# Shaping a minibinder for a NIPSNAP family protein

The target is a NIPSNAP family protein from Phycisphaeraceae, or possibly one domain of it.

Target sequence: MPEDAGALIVRFFQRKAELVRKRSGNPDQLNTGPKRSLERPSQNSLVYELRTYTAADGKLDALESRFRDHTMDLFERHGMKNIAYWIPIDVPNTLVYVLAHQDRDAAKKSWRSFVNDQDWQRVFKASRAEGPLVVRIESVFMKATDYSPMP

Starting binder: SPELFIVLNILEFLLPKMKEILEDYAIEAPDQFTDYLIQLNEKEDEAEKVRNFVASSDDEKEKEKAVKKAFNSIESFFDKAFDKMEKYLQ

A model of the two together, with the target as the first chain:
């Protein structure tokens, strides 16, 4: 038993190192690589995050229900402000929405606390009883322009 | 049976480290990795229950069996999680 546990430690850190090596070859995929931690001070500008979810076939209604009934409230619990939610007219199985964050560091902290929320995890597990709802997620961080009529 | 507690200590040392790794992937791809965070929490609960059993039981055969079962369960989970993350990066 103790010898097996020692071997597990070695394998664990070997495999962790292999992941780090593979991520270094593709640094943009994790979006946790080195970043400047400080932007120039600005006048209370929020950071906006555009998210595009591609639902699995036949799962858009279930995905919308998960957001309507659970996810939007959970976002607010964790400091992510709901701005707007849209369904593209000409692109099927797609949900688009925007969140506001205080800054990029706040966004990272908010997402980390959100994914560890036990209510979220229960909702997530229940929502997938008949298979995955989402096959792809895209995210773009943005700042509002001075000519935008909305934030 | 100090050897059993050594094994449990190692498992409980590694579980939080796997959690930190999985968190980064679950932030990027929640629908692919949130289930792995759920399973990790279940493995943490399993390890705690086995520790309590080992601390309270006089049956050394049953203690060893319980620790071995938890070790294999967590080792298998780690392999599965690493496999999933490696495939995701391809």
């Amino acid at each position: 038993m103790p010898e097996d546990a020692g071997a597990l430690i070695v394998r664990f850190f070997q495999r962790k190192a292999e992941l780090v090596r593979k991520r270094s070859g593709n640094p943009d995929q994790l979006n946790t690589g080195p970043k400047r931690s400080l932007e120039r001070p600005s006048q209370n500008s929020l950071v906006y995050e555009l998210r595009t979810y591609t639902a699995a076939d036949g799962k858009l209604d279930a995905l919308e229900s998960r957001f309507r009934d659970h996810t939007m409230d959970l976002f607010e619990r964790h400091g992510m402000k709901n701005i707007a939610y849209w369904i593209p007219i000409d692109v099927p199985n797609t949900l688009v929405y925007v969140l506001a964050h205080q800054d990029r560091d706040a966004a990272k902290k908010s997402w980390r606390s959100f994914v560890n929320d036990q209510d979220w995890q229960r909702v997530f597990k229940a929502s997938r009883a008949e298979g995955p709802l989402v096959v792809r997620i895209e995210s773009v961080f943005m700042k509002a322009t001075d000519y935008s009529p909305m934030p | 049976s100090p050897e059993l507690f050594i094994v449990l200590n190692i498992l409980e040392f590694l579980l939080p480290k796997m959690k930190e790794i999985l968190e980064d992937y679950a932030i990027e791809a929640p629908d692919q990795f949130t289930d792995y965070l759920i399973q990790l929490n279940e493995k943490e609960d399993e390890a705690e229950k086995v520790r309590n059993f080992v601390a309270s039981s006089d049956d050394e055969k049953e203690k060893e069996k319980a620790v071995k079962k938890a070790f294999n369960s967590i080792e298998s989970f780690f392999d599965k999680a690493f496999d999933k993350m490696e495939k995701y990066l391809q």

The site has two parts. The target's N-terminal helical stretch offers nonpolar L8, I9, F12 and L19 beside basic R15 and R23. A second target patch mixes W111, V115 and F124 with basic R66 and R112.

The binder has 90 residues in three helices. Each design modifies the baseline, meaning the best design so far, and its changes carry forward only if it improves on that baseline. Residues belong to the binder unless identified as the target's. All structures and binding effects here are computed, and only experiments could confirm them.

## I27E+Q32M+M85L

Q: Would I27E+Q32M+M85L bind the target better or worse than the starting binder?

A: Better, by prediction, so it becomes the baseline. In helix 1, I27 lies against target W111, R112 and V115. E27 gives up the valine but adds salt bridges to target K108 and R112, a natural match for an acid. In helix 2, M32 reaches target V134, V135 and R136, whereas Q32 has no steady partner. L85 keeps methionine's contact with target L19. Both charge pairing and new packing may contribute.

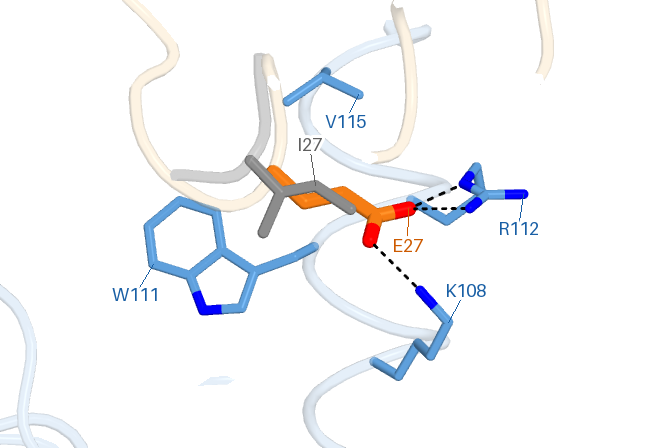
I27E is shown with the old side chain gray, the new one orange, and target K108, W111, R112 and V115 blue. The close-ups each come from a single predicted structure, whose polar contacts are dashed; a bond that most other predictions lack is treated as absent in the text.

## K19R+D24W+F82M

Q: Does K19R+D24W+F82M bring about stronger binding than the baseline's?

A: No, predicted binding weakens. R19 gains a hydrogen bond to target N116, but W24 trades aspartate's salt bridges with target K108 and R112 for glancing contacts. In helix 3, M82 keeps target F12, R15 and L19 while losing target K16. The missing charge and ring plausibly outweigh the new bond.

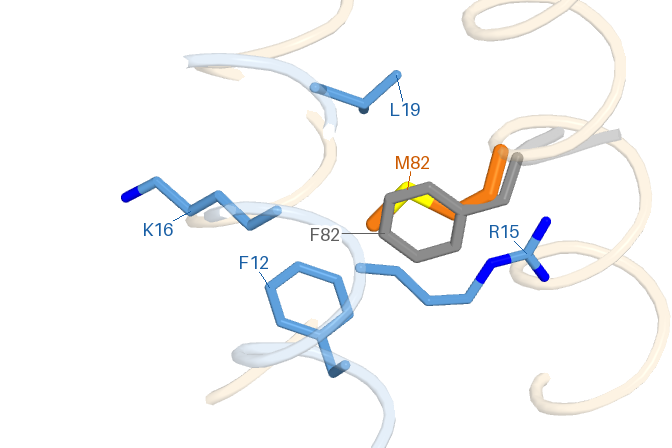
F82M is shown with target F12, R15, K16 and L19.

## Y25V+P30Y+L85I

Q: What would you expect Y25V+P30Y+L85I to do to binding strength, if anything?

A: Probably weaken it greatly, according to the prediction. P30, early in helix 2, nestles among target W111, F114, V115 and W120. Y30 finds no lasting contact and the binder shifts, suggesting that tyrosine is too large there. V25 only grazes target R23, on which Y25 rests, while I85 still meets target L19.

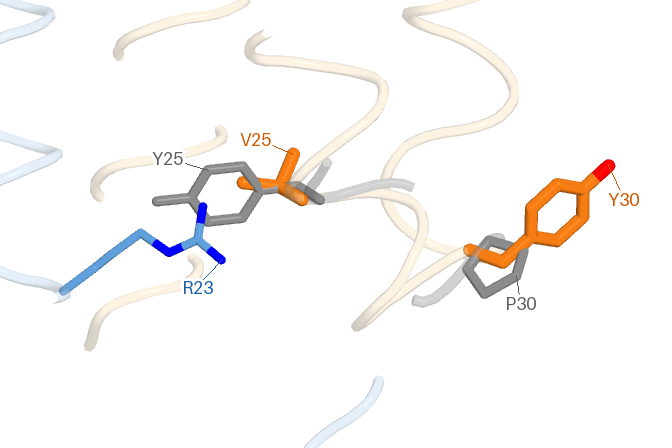
P30Y+Y25V is shown with target R23, the old binder overlaid on the new pose.

## A29V+F82Y+L89Q

Q: Is A29V+F82Y+L89Q better, worse or the same as the baseline for binding?

A: Worse, as modelled. Y82 donates a hydrogen bond to the backbone of target F12 but loses phenylalanine's contact with target L19. Q89 lets go of target K22, and loop residue V29 touches target I137 as alanine does. Added polarity may suit the surface around target L19 poorly.

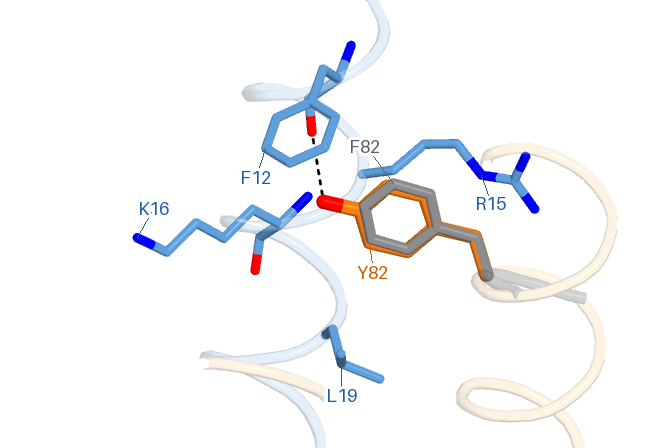
F82Y is shown beside target F12, R15, K16 and L19.

## E27I+E28R+F82L

Q: If E27I+E28R+F82L went into the binder, would the complex be more or less stable?

A: Less stable, by prediction. I27 forfeits the salt bridges to target K108 and R112. E28 pairs with target R23 and makes a backbone hydrogen bond with target R51; R28 loses both and puts a like charge beside target R23. L82 retains only target R15. Poorer charge matching and thinner packing are both reasonable causes.

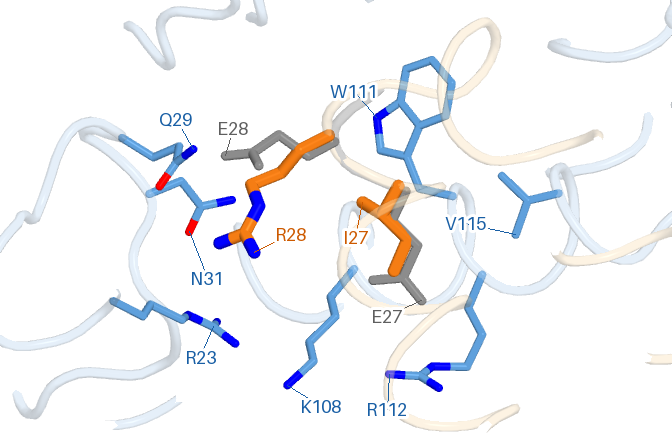
E27I+E28R is shown with target residues including R23, Q29, K108 and R112.

## L40V

Q: Would L40V bind the target better or worse than the baseline?

A: Better, as computed, and V40 carries forward. Neither leucine nor valine at this helix 2 position holds a steady contact with the target. The gain belongs to this change alone, but the contacts do not explain it.

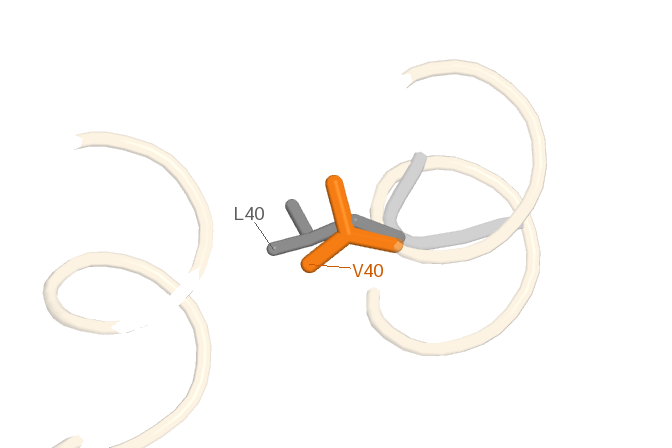
L40V is shown with no target residue near enough to draw.

## M18V+D31G+F82Y

Q: Does M18V+D31G+F82Y bring about stronger binding?

A: No, predicted binding weakens sharply. The binder cannot be placed reliably, so its new contacts are unknown. In the baseline, M18 and F82 both touch target F12, while D31 pairs with target R66 and lies against target F124 and V134. Glycine removes that acid and may loosen helix 2, though any of the changes could contribute.

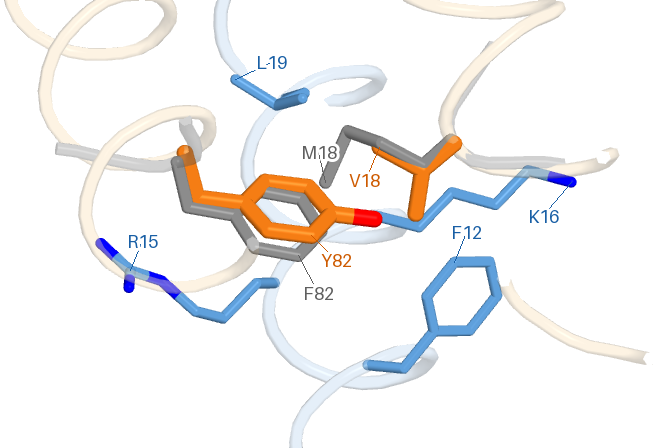
F82Y+M18V is shown with target F12, R15, K16 and L19.

## M18Q+E23Q+K68H

Q: What would you expect M18Q+E23Q+K68H to do to binding?

A: The expected effect is a large weakening. Polar Q18 only brushes target F12, where methionine supplies nonpolar packing. Q23 keeps glutamate's hydrogen bond to target N116 but loses its salt bridge to target R112. H68 keeps target M1 and adds target P2, apparently too little to compensate.

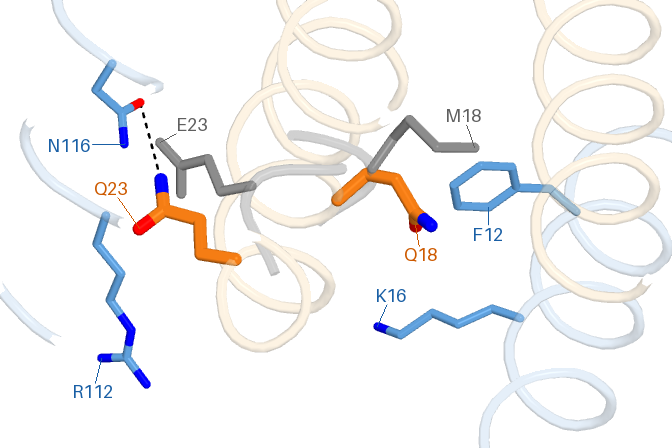
E23Q+M18Q is shown with target F12, K16, R112 and N116.

## D79W+F82Q+E86D

Q: Is D79W+F82Q+E86D better, worse or the same for binding?

A: Worse, by prediction. W79 leans on target R11 but gives up salt bridges to target R11 and R15. Q82 loses target F12 and L19, again suggesting that phenylalanine suits this spot. D86 keeps the bridge to target R15 and adds one to target K22, while nearby D83 loses its own to target R15.

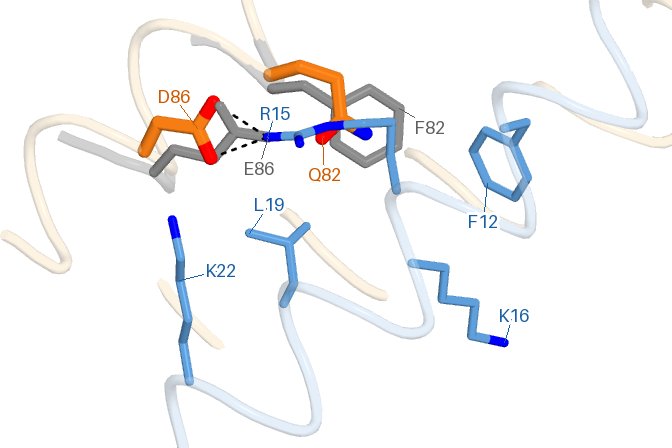
F82Q+E86D is shown with target F12, R15, K16, L19 and K22.

## I10V+Y25F+V50A

Q: With I10V+Y25F+V50A in the binder, would the complex be more or less stable?

A: More stable, as modelled, making this the new baseline. In helix 1, V10 keeps isoleucine's contacts with target A5 and I9, and F25 keeps a ring against target R23, so the hydroxyl seems dispensable. Position 50 has no steady target partner before or after. Elsewhere, E86 gains target L19 and V7 loses target A5. These small shifts offer no clear explanation.

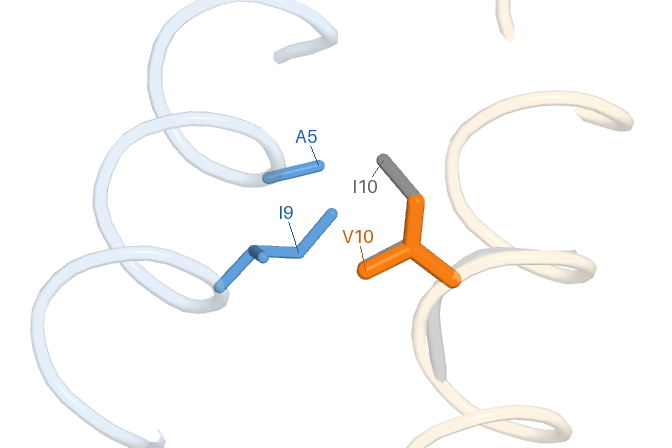
I10V is shown with target A5 and I9.

## P16G+A50V+L85A

Q: Would P16G+A50V+L85A bind better or worse than the baseline?

A: Worse, as computed. A85 still reaches target L19, though alanine offers less nonpolar surface than leucine. Positions 16 and 50 lack lasting target contacts in either design, so any effect of the flexible glycine or restored valine is probably indirect.

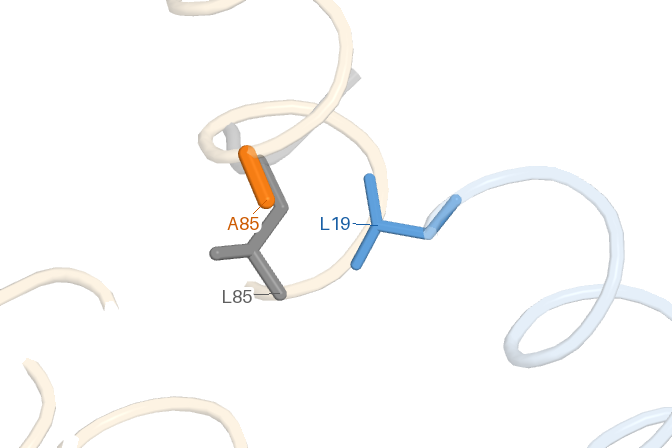
L85A is shown beside target L19.

## D24E+A26M+D31E

Q: Does D24E+A26M+D31E strengthen binding?

A: No, predicted binding is far weaker. E24 pairs with target R23 instead of target K108 and R112. E31 keeps its bridge to target R66 but exchanges target F124 and V134 for target I137. M26, like alanine, touches target V115. E27 also loses its bridge to target K108, so longer side chains may upset the fit even with charges preserved.

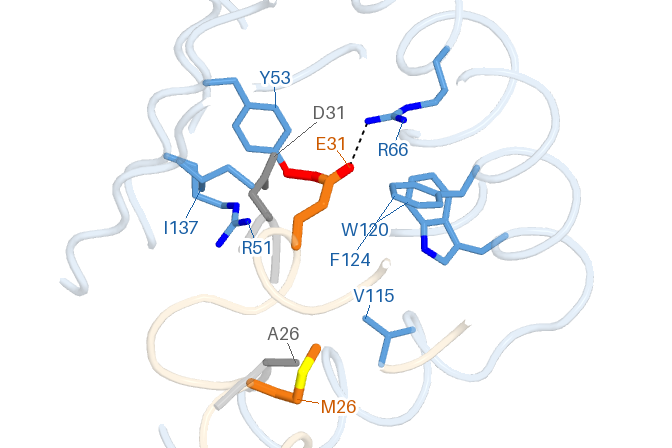
D31E+A26M is shown with target residues including R66, V115, F124 and I137, the old binder overlaid on the new pose.

## K17F+E27K+T34I

Q: What effect, if any, would you expect from K17F+E27K+T34I?

A: Much weaker binding is predicted. K27 abandons target K108 and R112 for a salt bridge with target E49, close to the like charge of target R51. I34, lacking threonine's hydroxyl, loses the hydrogen bond to target W120 and the packing against target W120 and Q121. F17 keeps lysine's partners, target F12 and F13, making the other changes likelier causes.

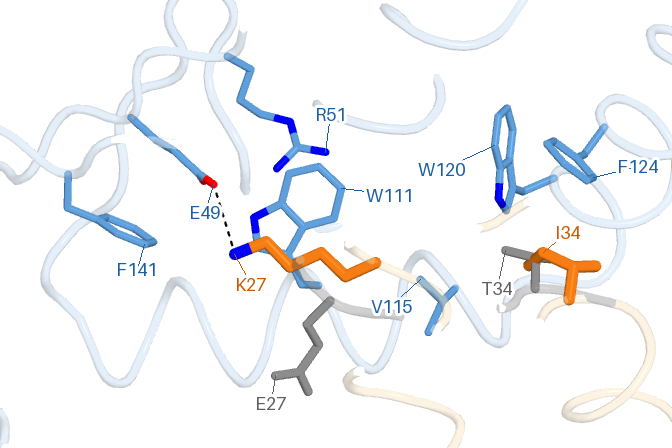
E27K+T34I is shown with target residues including E49, R51, W111, W120 and F124.

## M18F+L37Y+F78I

Q: Is M18F+L37Y+F78I better, worse or the same as the baseline?

A: Far worse, by prediction. F18 still meets target F12, and Y37 keeps target V115 while adding target N116. In helix 3, I78 loses target L8. D24 and E27 both lose their bridges to target K108, hinting that altered shapes disturb the wider interface.

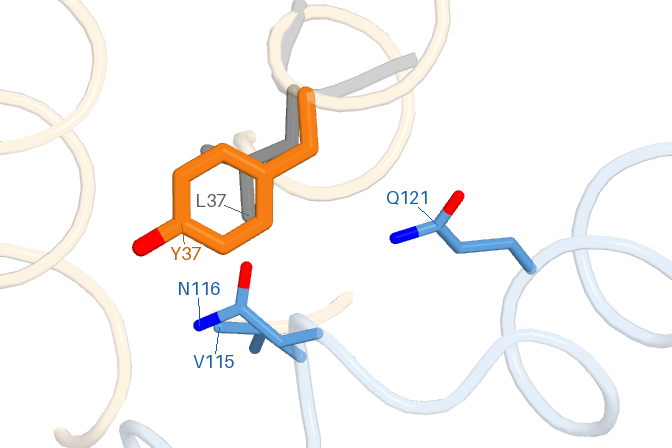
L37Y is shown with target V115, N116 and Q121.

## E27N+I38M+F71Y

Q: If E27N+I38M+F71Y went in, would the complex be more or less stable?

A: Much less stable, as modelled. Neutral N27 replaces the salt bridges to target K108 and R112 with a hydrogen bond to the latter's backbone. M38 keeps target Q121 and adds target K125. Y71 bonds to the backbone of target D4 but leaves target A5. The new hydrogen bonds seem a poor exchange for charge pairing and nonpolar contact.

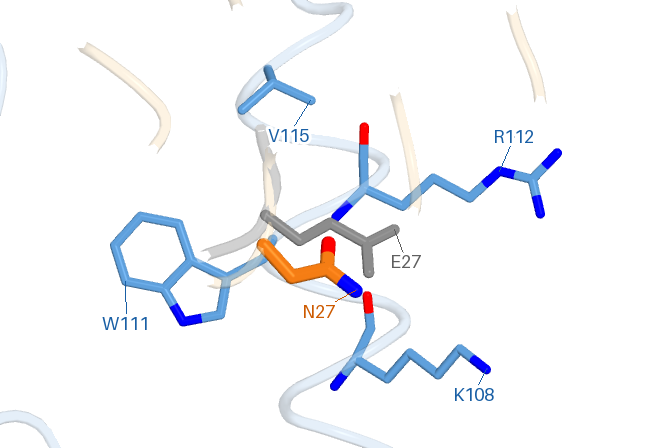
E27N is shown with target K108, W111, R112 and V115.

## V67T

Q: Would V67T bind better or worse than the baseline?

A: Neither; predicted binding is about the same, so V67 stays. Both side chains touch target M1 from helix 3. Threonine resembles valine in shape, and this spot appears to tolerate its hydroxyl.

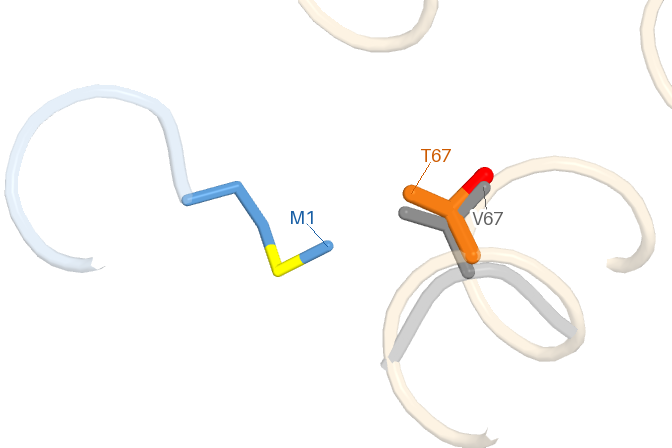
V67T is shown beside target M1.

## V10P+D24E+D35F

Q: Does V10P+D24E+D35F bring about stronger binding?

A: No, computed binding weakens greatly. None of the new residues holds a steady target contact. Gone are V10's packing against target A5 and I9, D24's bridges to target K108 and R112, and D35's bridge to target K125. Proline lacks a backbone amide hydrogen and may also distort helix 1.

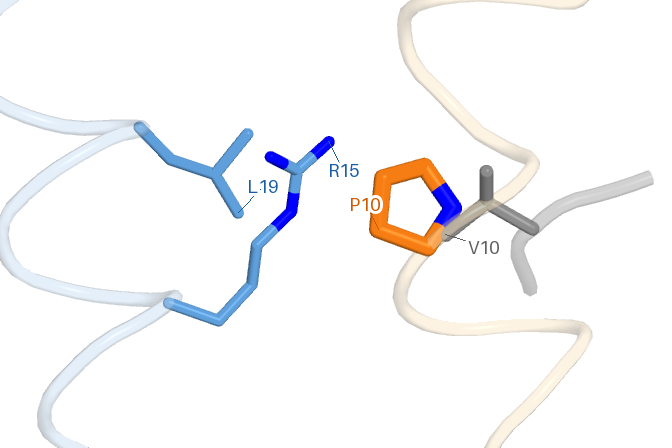
V10P is shown with target R15 and L19, the old binder overlaid on the new pose.

## E3M+M18I+D31V

Q: What would you expect E3M+M18I+D31V to do to binding strength?

A: Probably weaken it greatly, going by the prediction. M3 and I18 keep their respective partners, target P2 and F12. V31 adds contact with target Y53 and I137 but loses the salt bridge to target R66, while D24 and E27 lose theirs to target K108. Extra nonpolar contact apparently fails to make up the difference.

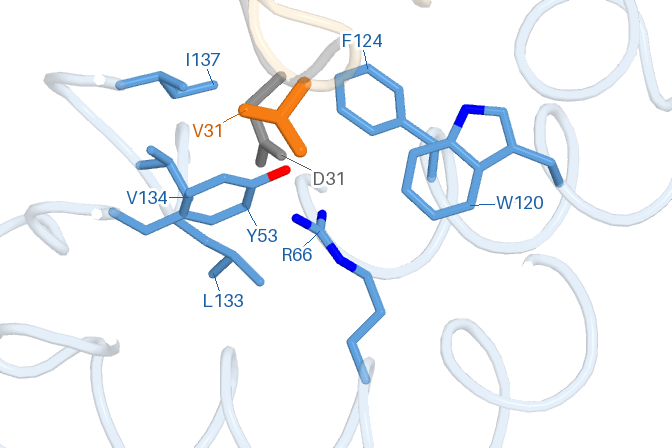
D31V is shown with target residues including Y53, R66, F124, V134 and I137.

## What this target wants from a binder

The best design carries I10V+Y25F+I27E+Q32M+L40V+V50A+M85L. It is predicted to bind far better than the start, with a confidently modelled interface.

Final binder: SPELFIVLNVLEFLLPKMKEILEDFAEEAPDMFTDYLIQVNEKEDEAEKARNFVASSDDEKEKEKAVKKAFNSIESFFDKAFDKLEKYLQ

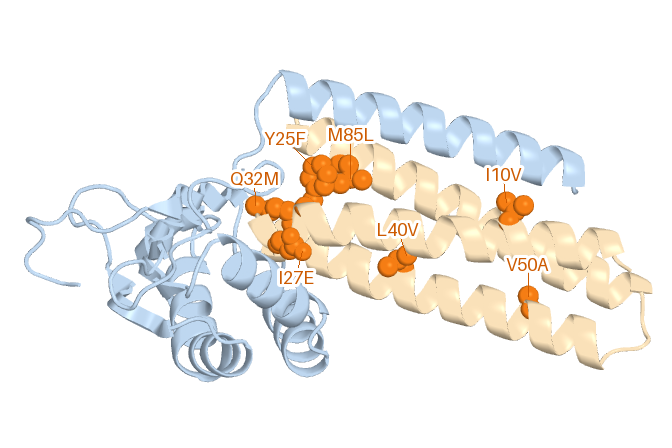
The final complex is shown with the target pale blue, the binder pale orange, and side chains that differ from the start as orange spheres.

Along the target's N-terminal stretch, the predictions favor a nonpolar face built from V10, L14, M18, F71, F78, F82 and L85, with acids at 79, 83 and 86 facing target R15. F25 and E28 supply a ring and an acid for target R23.

At the second patch, they favor acids of the appropriate reach: E23, D24 and E27 around target K108 and R112, D31 at target R66, and D35 at target K125. Compact P30 fits among the target's aromatic rings, M32 lies along target V134 to R136, and T34 hydrogen-bonds to target W120. Valine is favored over leucine at 40 despite making no steady target contact.

The predictions disfavor designs that remove, reverse or lengthen those acids, put bulk at 30 or proline at 10, or replace M18 or F82. Because those changes come in groups, each preference is an inference from the overall pattern.